Tuning a minibinder against N-acetylgalactosamine 6-sulfate sulfatase

The binder covers a patch of the target, N-acetylgalactosamine 6-sulfate sulfatase, made of one short helix and the loops beside it. The helix displays a phenylalanine and a methionine near several acidic side chains, while the loops offer exposed backbone for hydrogen bonding.

The target sequence, which may be a single domain of the protein: MAKISFIGADGSVSEFEAQKGDSVMEVATRNGVPGIEADCGGSCSCATCHVYVDEAFRELVGPPNVNEEQMLEFADDVRPESRLSCQIKVTDELDGLKVTPA

The starting design, a minibinder of 91 residues: SRQRRKMEEVARDIRSPKMRRALMKGRRRFAELLRERGPPEEILRKMRTMMRSFSSPEIQRRIMLVFRGQMREAGVPPTEEIREYMAEFIQ

Predicted structure:
């Protein structure tokens, strides 16, 4: 069990519990988080689940894989902390993770 | 340009604003790759990445037609592998 926080465009913070094996995108869509769309169903085939990973967790979350990097080429405002939330799998080590929808 | 306008027409049939922007950025990146005479492997990679982003066969076909037009306008002949890939989407 880990708690994942989503930072809204207005600065609001929404925190939800997630289970091991959930993706961050699945947590967001299940709980109606604005700004994260699951048009591709989490298959890493679109950029609608683009998020920024909080600095404290960037190393633990790790860099995007090759397919994710390729998809991020088409996303707006890509930063070093950019990931596709469908590709971040929840683990206990990610308890307290903060992401901001891009 | 003519290919930009064609892609804009495709974009109008895409509901998600984020996907529309991704489509138009993809067209620009593809044009840049062709202008730089990028290797065929990278051309094919960008085609595959774009096709993965859309599930509608009609949308995929229209996007691929734009890419083919861009290659023709840039004077970049497709390799056999690229031609075969495009044929999967263009009838």
């Amino acid at each position: 069990m880990a708690k994942i926080s989503f930072i809204g465009a207005d600065g609001s913070v929404s925190e939800f519990e997630a289970q091991k094996g959930d993706s961050v995108m699945e947590v967001a869509t299940r709980n109606g988080v604005p700004g994260i769309e699951a048009d591709c169903g989490g298959s890493c085939s679109c950029a609608t689940c683009h998020v920024y990973v909080d600095e404290a967790f960037r190393e633990l979350v790790g860099p995007p894989n090759v397919n994710e990097e390729q998809m991020l080429e088409f996303a707006d405002d890509v930063r070093p902390e950019s990931r596709l939330s469908c590709q971040i799998k929840v683990t206990d080590e990610l308890d307290g993770l903060k992401v901001t929808p891009a | 340009s003519r290919q930009r306008r064609k892609m804009e027409e495709v974009a109008r049939d895409i509901r998600s604003p984020k996907m529309r922007r991704a489509l138009m950025k993809g067209r620009r990146r593809f044009a840049e790759l062709l202008r730089e005479r990028g290797p065929p492997e990278e051309i094919l990679r960008k085609m595959r990445t774009m096709m993965r982003s859309f599930s509608s066969p009609e949308i995929q076909r229209r996007i691929m037609l734009v890419f083919r037009g861009q290659m023709r306008e840039a004077g970049v002949p497709p390799t056999e592998e690229i031609r075969e890939y495009m044929a999967e989407f263009i009838q």

The binder's second helix runs from the target's loop residues Gly35, Cys46 and Thr48 across to Phe74 and Asp76. Its third helix lies along target Gln70, Met71, Glu73 and Phe74 and reaches Ser45. All structures and outcomes here are model predictions, not experimental results. Each mutant is built from, and compared with, the working design, meaning the best one so far.

The first mutant is R45N/R52P/S53V. In the binder, Arg45 rests against target Gln70 and forms a salt bridge with Glu73, Arg52 hydrogen-bonds to target Ser45 and Gln70, and Ser53 bonds to the Ser45 backbone. Predicted target binding is greatly diminished. No reliable bound arrangement emerges, so the new contacts are unknown. Proline lacks a backbone amide hydrogen and may distort the third helix, although any of the three mutations could contribute.

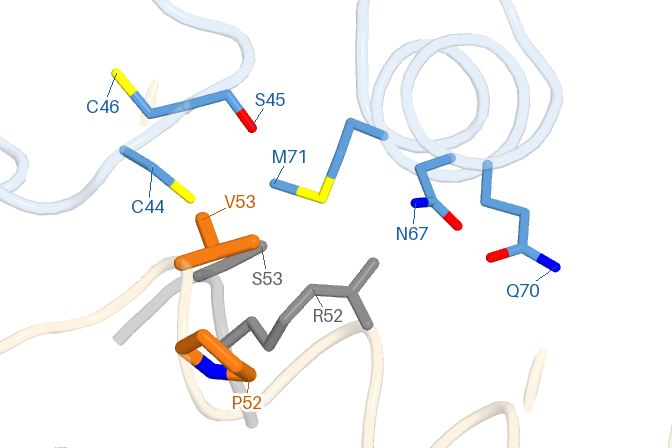
Binder mutations S53V and R52P near target Ser45, Asn67, Gln70 and Met71, with old side chains in gray, new ones in orange and target residues in blue. These views use one predicted model apiece and draw its polar contacts as dashes; a bond that most other predictions lack is treated as absent in the text.

K18S/S53Q changes binder Lys18, which touches target Thr48 and hydrogen-bonds to the backbone of Gly35 and Ala102, along with Ser53, the partner of target Ser45. With this pair, modelled binding comes out weaker than for the working design, and the binder's placement is uncertain. Serine is probably too short to replace lysine's bonds, while glutamine may crowd the target loop.

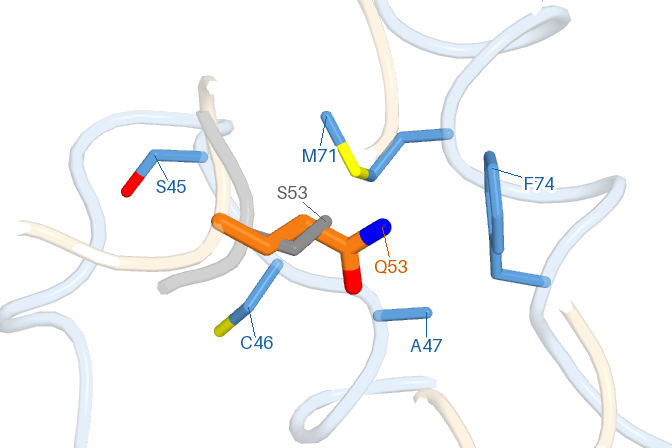
Binder mutation S53Q beside target Ser45, Cys46, Ala47 and Met71.

M19W/R21K/R52Q alters binder Met19, which lies against target Cys46 and Thr48, Arg21, which pairs with target Asp76, and Arg52, which bonds to target Ser45 and Gln70. Introducing these mutations is expected to lower binding sharply. The complex is too uncertain to read, but tryptophan's rigid double ring may not fit where flexible methionine does.

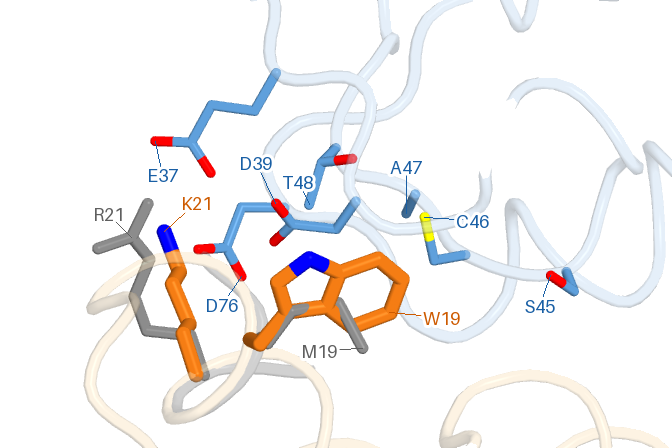
Binder mutations M19W and R21K, laid onto the working design's pose, near target Cys46, Thr48 and Asp76.

K18Q/R52Q puts glutamine in place of binder Lys18, which reaches target Gly35 and Ala102, and Arg52, which meets target Ser45 and Gln70. In this mutant, computed binding is much diminished, with no dependable docking. Both mutations remove a positive charge, which plausibly matters against an acidic target.

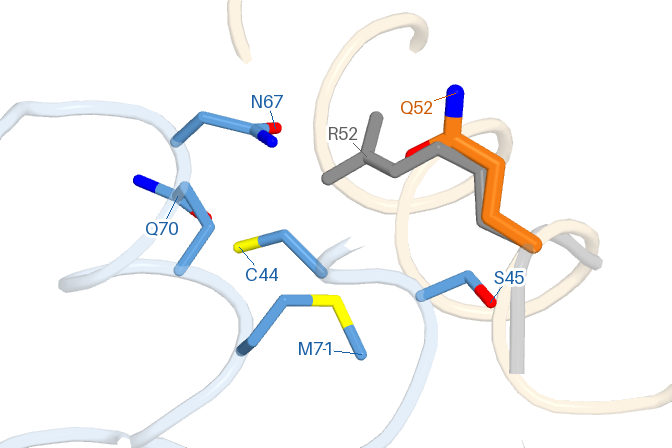
Binder mutation R52Q near target Ser45, Asn67 and Gln70.

M19Y changes only the binder methionine that nestles against target Cys46 and Thr48. With tyrosine there, predicted binding comes out far weaker than for the working design. No clear bound position remains, and this time the loss belongs to one mutation. The loop surface seems to suit a slender, flexible side chain better than a broad ring with a polar tip.

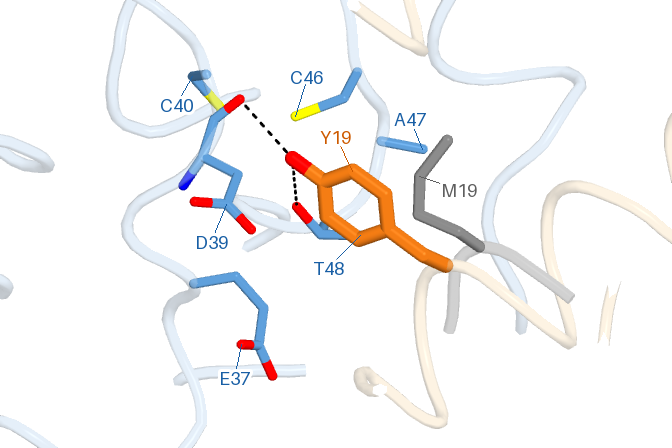
Binder mutation M19Y among target Glu37, Asp39, Cys46 and Thr48.

R21H/M50I replaces binder Arg21, the salt-bridge partner of target Asp76, and Met50, which leans on target Phe74. Introducing the pair is predicted to lower binding greatly, and the new contacts cannot be assigned. Histidine is shorter than arginine and mostly neutral, while branched isoleucine has less reach than methionine, so either could be responsible.

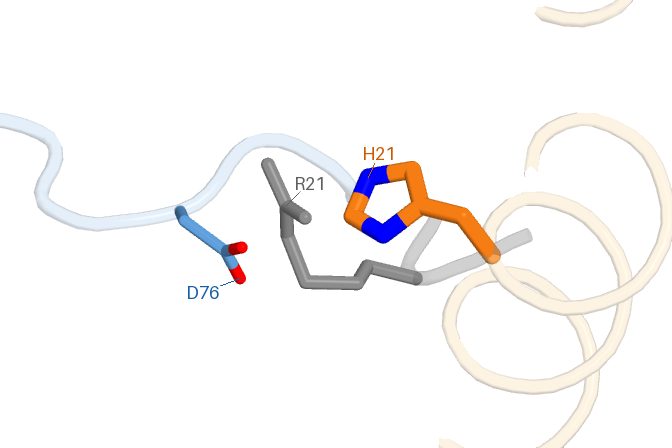
Binder mutation R21H, laid onto the working design's pose, opposite target Asp76.

M19I/K46R/S53N changes binder Met19, against target Cys46 and Thr48, Lys46, paired with target Glu73, and Ser53, bonded to target Ser45. Modelled binding of this mutant is severely diminished, leaving no trustworthy picture of the complex. Arginine keeps lysine's charge, so the altered shapes at binder positions 19 and 53 are the likelier causes, though neither is isolated.

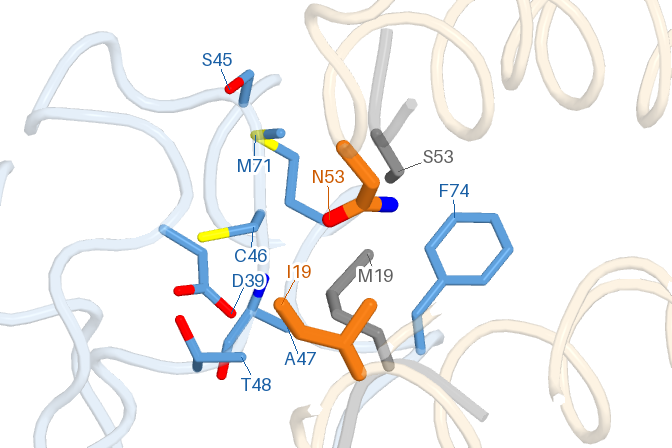
Binder mutations S53N and M19I near target Ser45, Cys46, Thr48 and Met71.

S53A removes the hydroxyl from binder Ser53, which hydrogen-bonds to the backbone of target Ser45. With S53A, computed binding comes out about equal to the working design. Alanine gives up the bonds to Ser45 and settles against target Met71, apparently an even trade of polar for nonpolar contact. The starting sequence remains the working design.

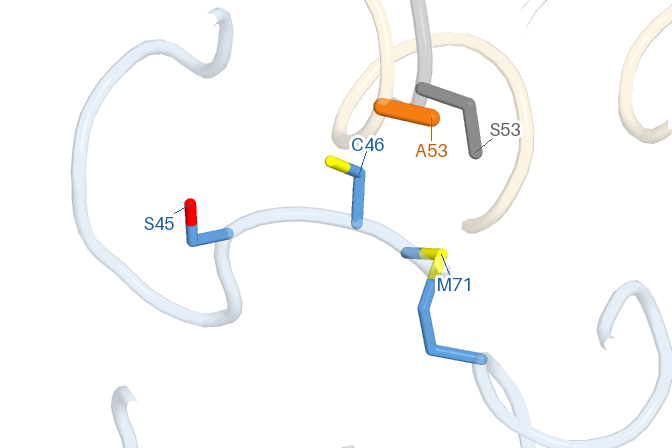
Binder mutation S53A beside target Ser45, Cys46 and Met71.

K25R/G26A changes neighbors in the second helix. Binder Lys25 lies on target Phe74 and bonds to the Ala75 backbone, while Gly26 only grazes Phe74. Introducing both is predicted to raise binding, and this mutant becomes the working design. Arg25 stays against Phe74, bonds to its backbone and adds a salt bridge to target Asp76, and Ala26 presses its methyl group against Phe74. Elsewhere, binder Met19, Arg29 and Met50 gain contact with target Ala47, Phe74 and Met71 respectively, while Ser53 loses its backbone bond to Ser45. Better enclosure of the ring, the new charge pair and alanine's preference for helices could all help.

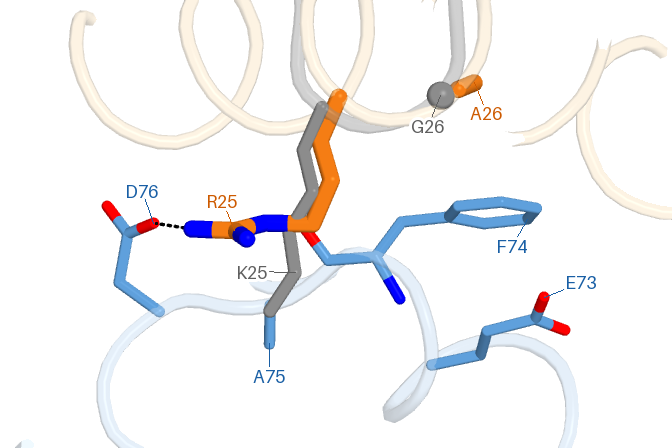
Binder mutations K25R and G26A near target Phe74, Ala75 and Asp76.

K18N/R29M replaces binder Lys18, bonded to target Gly35 and Ala102, and Arg29, now resting on target Phe74. Expected target binding is greatly diminished, and the binder finds no definite position. Asparagine may fall short of the backbone that lysine reaches. That fits the serine and glutamine mutants too, but each carries a second mutation.

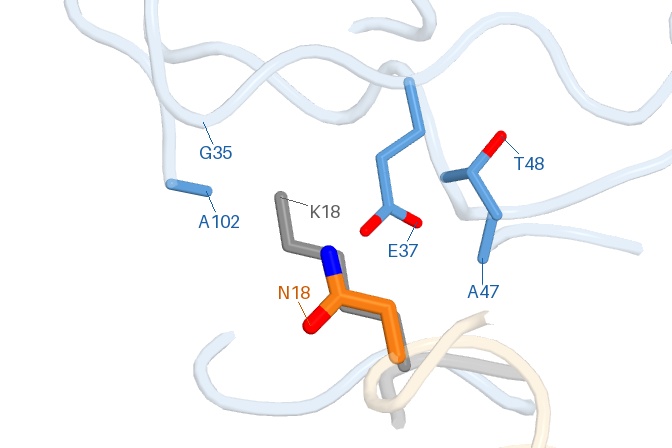
Binder mutation K18N near target Gly35, Thr48 and Ala102.

T49S takes a methyl group from binder Thr49, which sits against target Gln70, Met71 and Phe74. With T49S, predicted binding comes out weaker than for the working design. Serine hydrogen-bonds to Gln70 but loses threonine's packing, and binder Met19 and Met50 lose contact with target Ala47 and Met71. The new bond apparently does not repay the lost nonpolar fit.

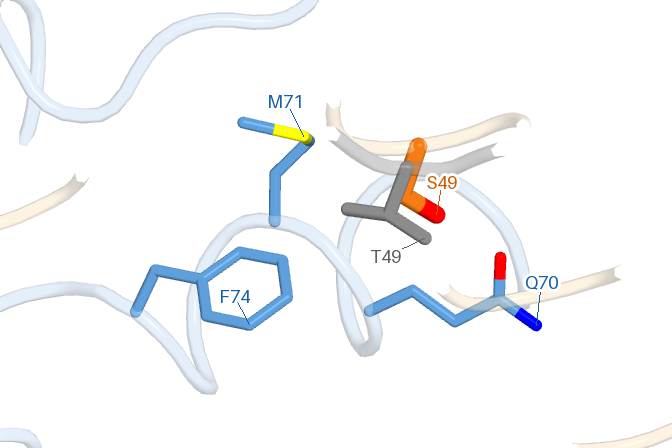
Binder mutation T49S facing target Gln70, Met71 and Phe74.

K46V replaces binder Lys46, which forms a salt bridge with target Glu73 and touches Phe74. Introducing valine is expected to raise binding, and the mutation is carried forward. Val46 keeps the contact with Phe74, while binder Arg29 takes over the pairing with Glu73. The likely benefit is a compact hydrophobic group beside the ring, with the acid still given a partner.

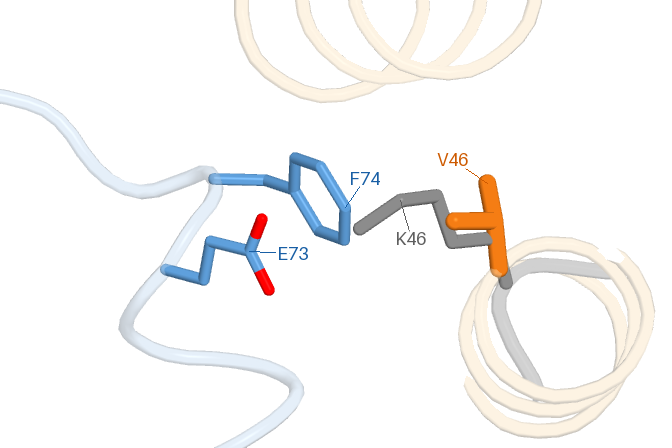
Binder mutation K46V beside target Glu73 and Phe74.

S53A/S55D/Q70M changes binder Ser53, which now only brushes target Ser43 and Met71, and two residues without steady target contact, Ser55 in a loop and the binder's own Gln70 in its fourth helix. Predicted binding is enhanced, and all three mutations join the working design. Ala53 regains the backbone-to-backbone bond with target Ser45, Asp55 and Met70 make no lasting contact, and binder Met19 loses a contact with target Met71. The restored bond may explain the gain, but S53A alone is about neutral in the starting design, so the credit cannot be assigned.

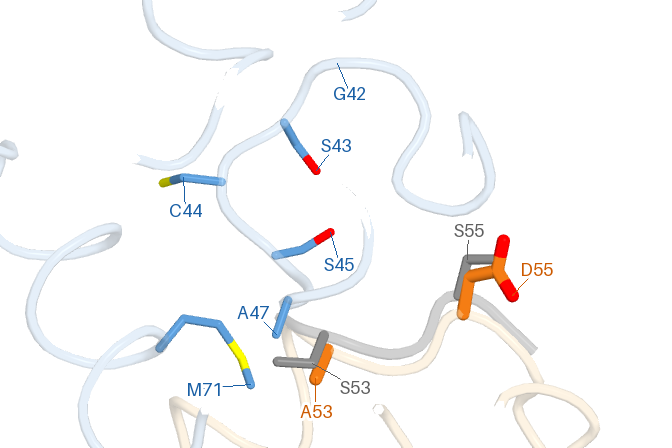
Binder mutations S53A and S55D near target Ser43, Ser45 and Met71.

R29M/R45E replaces the two binder arginines paired with target Glu73, of which Arg29 also touches Phe74 and Arg45 touches Gln70. With these mutations, modelled binding comes out far weaker than for the working design. Met29 lies against Glu73 and Phe74, and Glu45 touches and hydrogen-bonds to target Gln70, but both salt bridges are gone. Leaving Glu73 unpaired near a new negative charge probably outweighs those contacts.

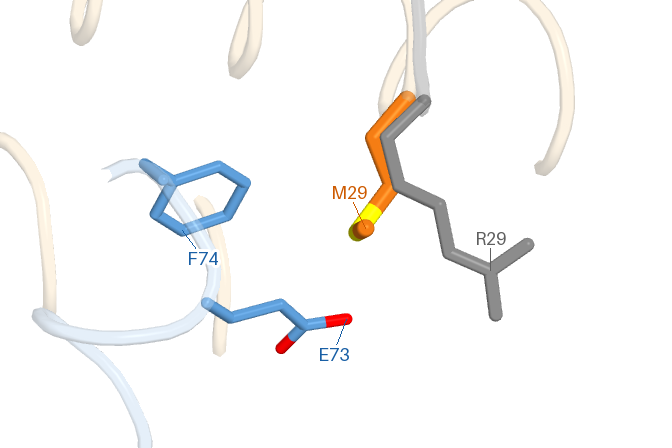
Binder mutation R29M beside target Glu73 and Phe74.

A26G/A53S returns two binder positions to their starting residues, replacing Ala26, against target Phe74, and Ala53, bonded to the target Ser45 backbone. Introducing the pair is predicted to lower binding steeply. Gly26 hardly reaches Phe74, Ser53 merely skims Ser45 and Met71, and binder Thr49 loses contact with target Gln70. One or both alanines seem to matter, perhaps through close fit and steadier helices.

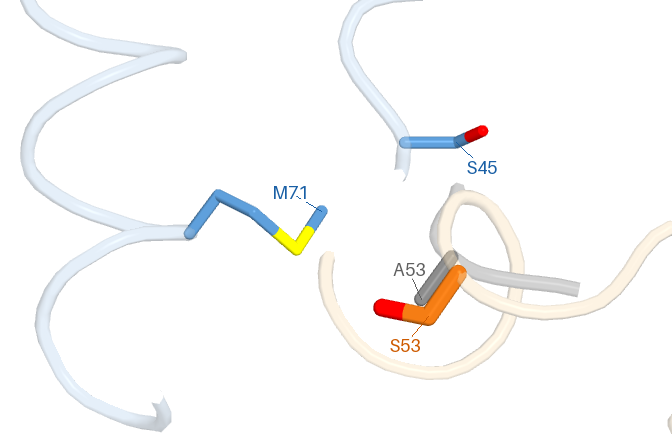
Binder mutation A53S near target Ser45 and Met71.

R21K changes binder Arg21, which both lies against target Asp76 and forms a salt bridge with it. Computed binding of this mutant is diminished. Lysine keeps the salt bridge but not the packing, while binder Met19 picks up target Met71. Charge alone seems insufficient here, and arginine's broad, flat tip probably supplies useful extra contact.

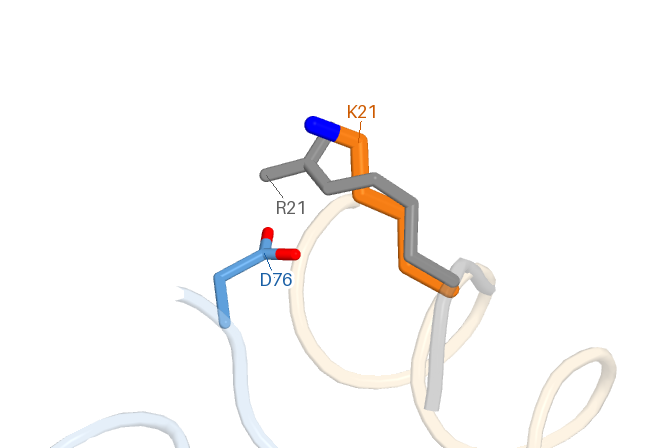
Binder mutation R21K opposite target Asp76.

R45Y/R52S replaces binder Arg45, which meets target Gln70 and Glu73, and Arg52, which touches target Asn67 and bonds to Ser45 and Gln70. With both mutations, predicted binding comes out far weaker than for the working design. Tyr45 lies along Gln70 and Glu73 and hydrogen-bonds to the latter, Ser52 holds no steady contact, and binder Met19 again reaches target Met71. The lost salt bridge and the missing contacts at position 52 are both plausible costs.

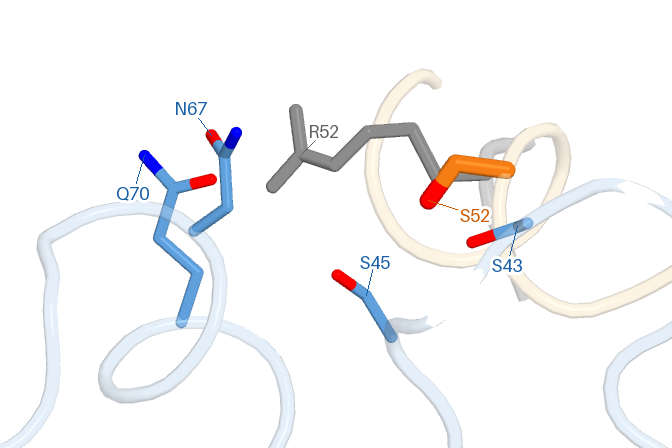
Binder mutation R52S near target Ser45, Asn67 and Gln70.

R25D/R29N changes the two binder arginines that flank target Phe74 and pair with Asp76 and Glu73 respectively. Introducing these mutations is expected to lower binding heavily, and no convincing complex forms in the prediction. Aspartate probably repels the acidic patch, and neither short side chain is likely to cover the ring as arginine does.

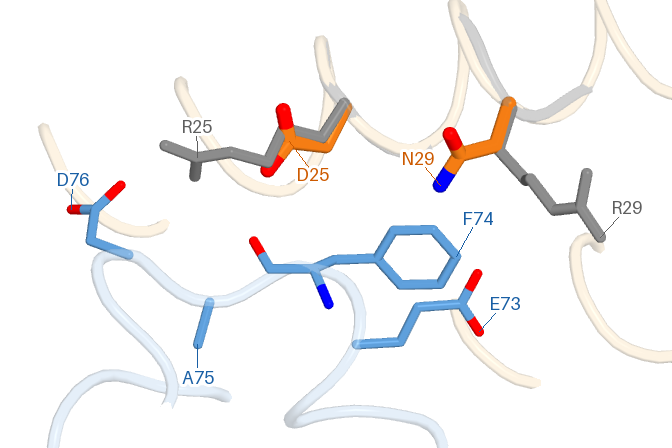
Binder mutations R25D and R29N, laid onto the working design's pose, near target Glu73, Phe74 and Asp76.

R45H/A53G alters binder Arg45, against target Gln70 and paired with Glu73, and Ala53, bonded to target Ser45. Modelled target binding is diminished. His45 keeps the Gln70 contact without the salt bridge, Gly53 only loosely approaches target Cys40, Ser45, Cys46 and Met71, and binder Met19 gains contact with Met71. Either the missing charge or glycine's looser backbone could account for the drop.

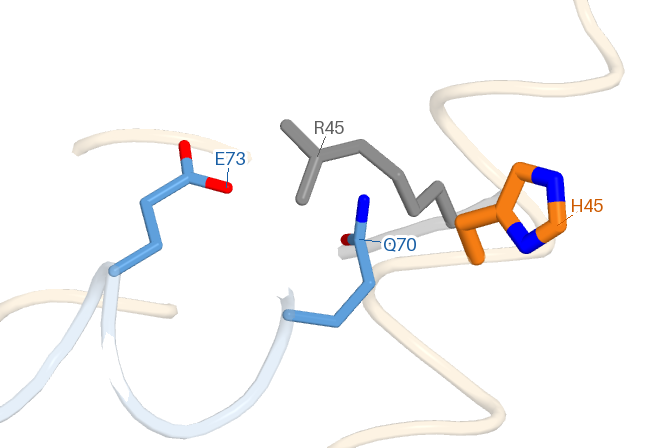
Binder mutation R45H beside target Gln70 and Glu73.

The best design overall carries K25R/G26A/K46V/S53A/S55D/Q70M. It is predicted to bind far better than the start, and its interface is modelled with confidence.

Its sequence: SRQRRKMEEVARDIRSPKMRRALMRARRRFAELLRERGPPEEILRVMRTMMRAFDSPEIQRRIMLVFRGMMREAGVPPTEEIREYMAEFIQ

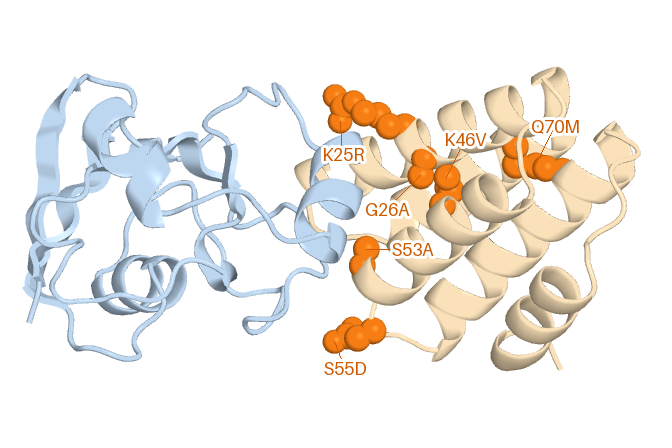
The whole final complex, with the target in pale blue, the binder in pale orange and side chains that differ from the start as orange spheres.

The predictions favor a binder that surrounds target Phe74 with close nonpolar contacts and meets the neighboring acids with arginine. Binder Ala22, Ala26, Val46, Thr49 and Met50 enclose the ring, with the last two also covering target Met71. Around them, binder Arg21 and Arg25 pair with target Asp76, and Arg29 and Arg45 with Glu73. Toward the target loops, the favored binder residues are a flexible methionine at 19, long, positive hydrogen-bond donors at 18 and 52, and a small residue at 53, alanine in the best design, whose backbone can meet target Ser45.

Single mutations give the clearest predicted preferences: valine over lysine at binder position 46, threonine over serine at 49, arginine over lysine at 21, and methionine over tyrosine at 19. The combined mutants suggest, less directly, avoiding shorter side chains at 18 and 52, bulk at 53, glycine or proline in the contacting helices, and neutral or acidic replacements for the arginines that face target Glu73 and Asp76.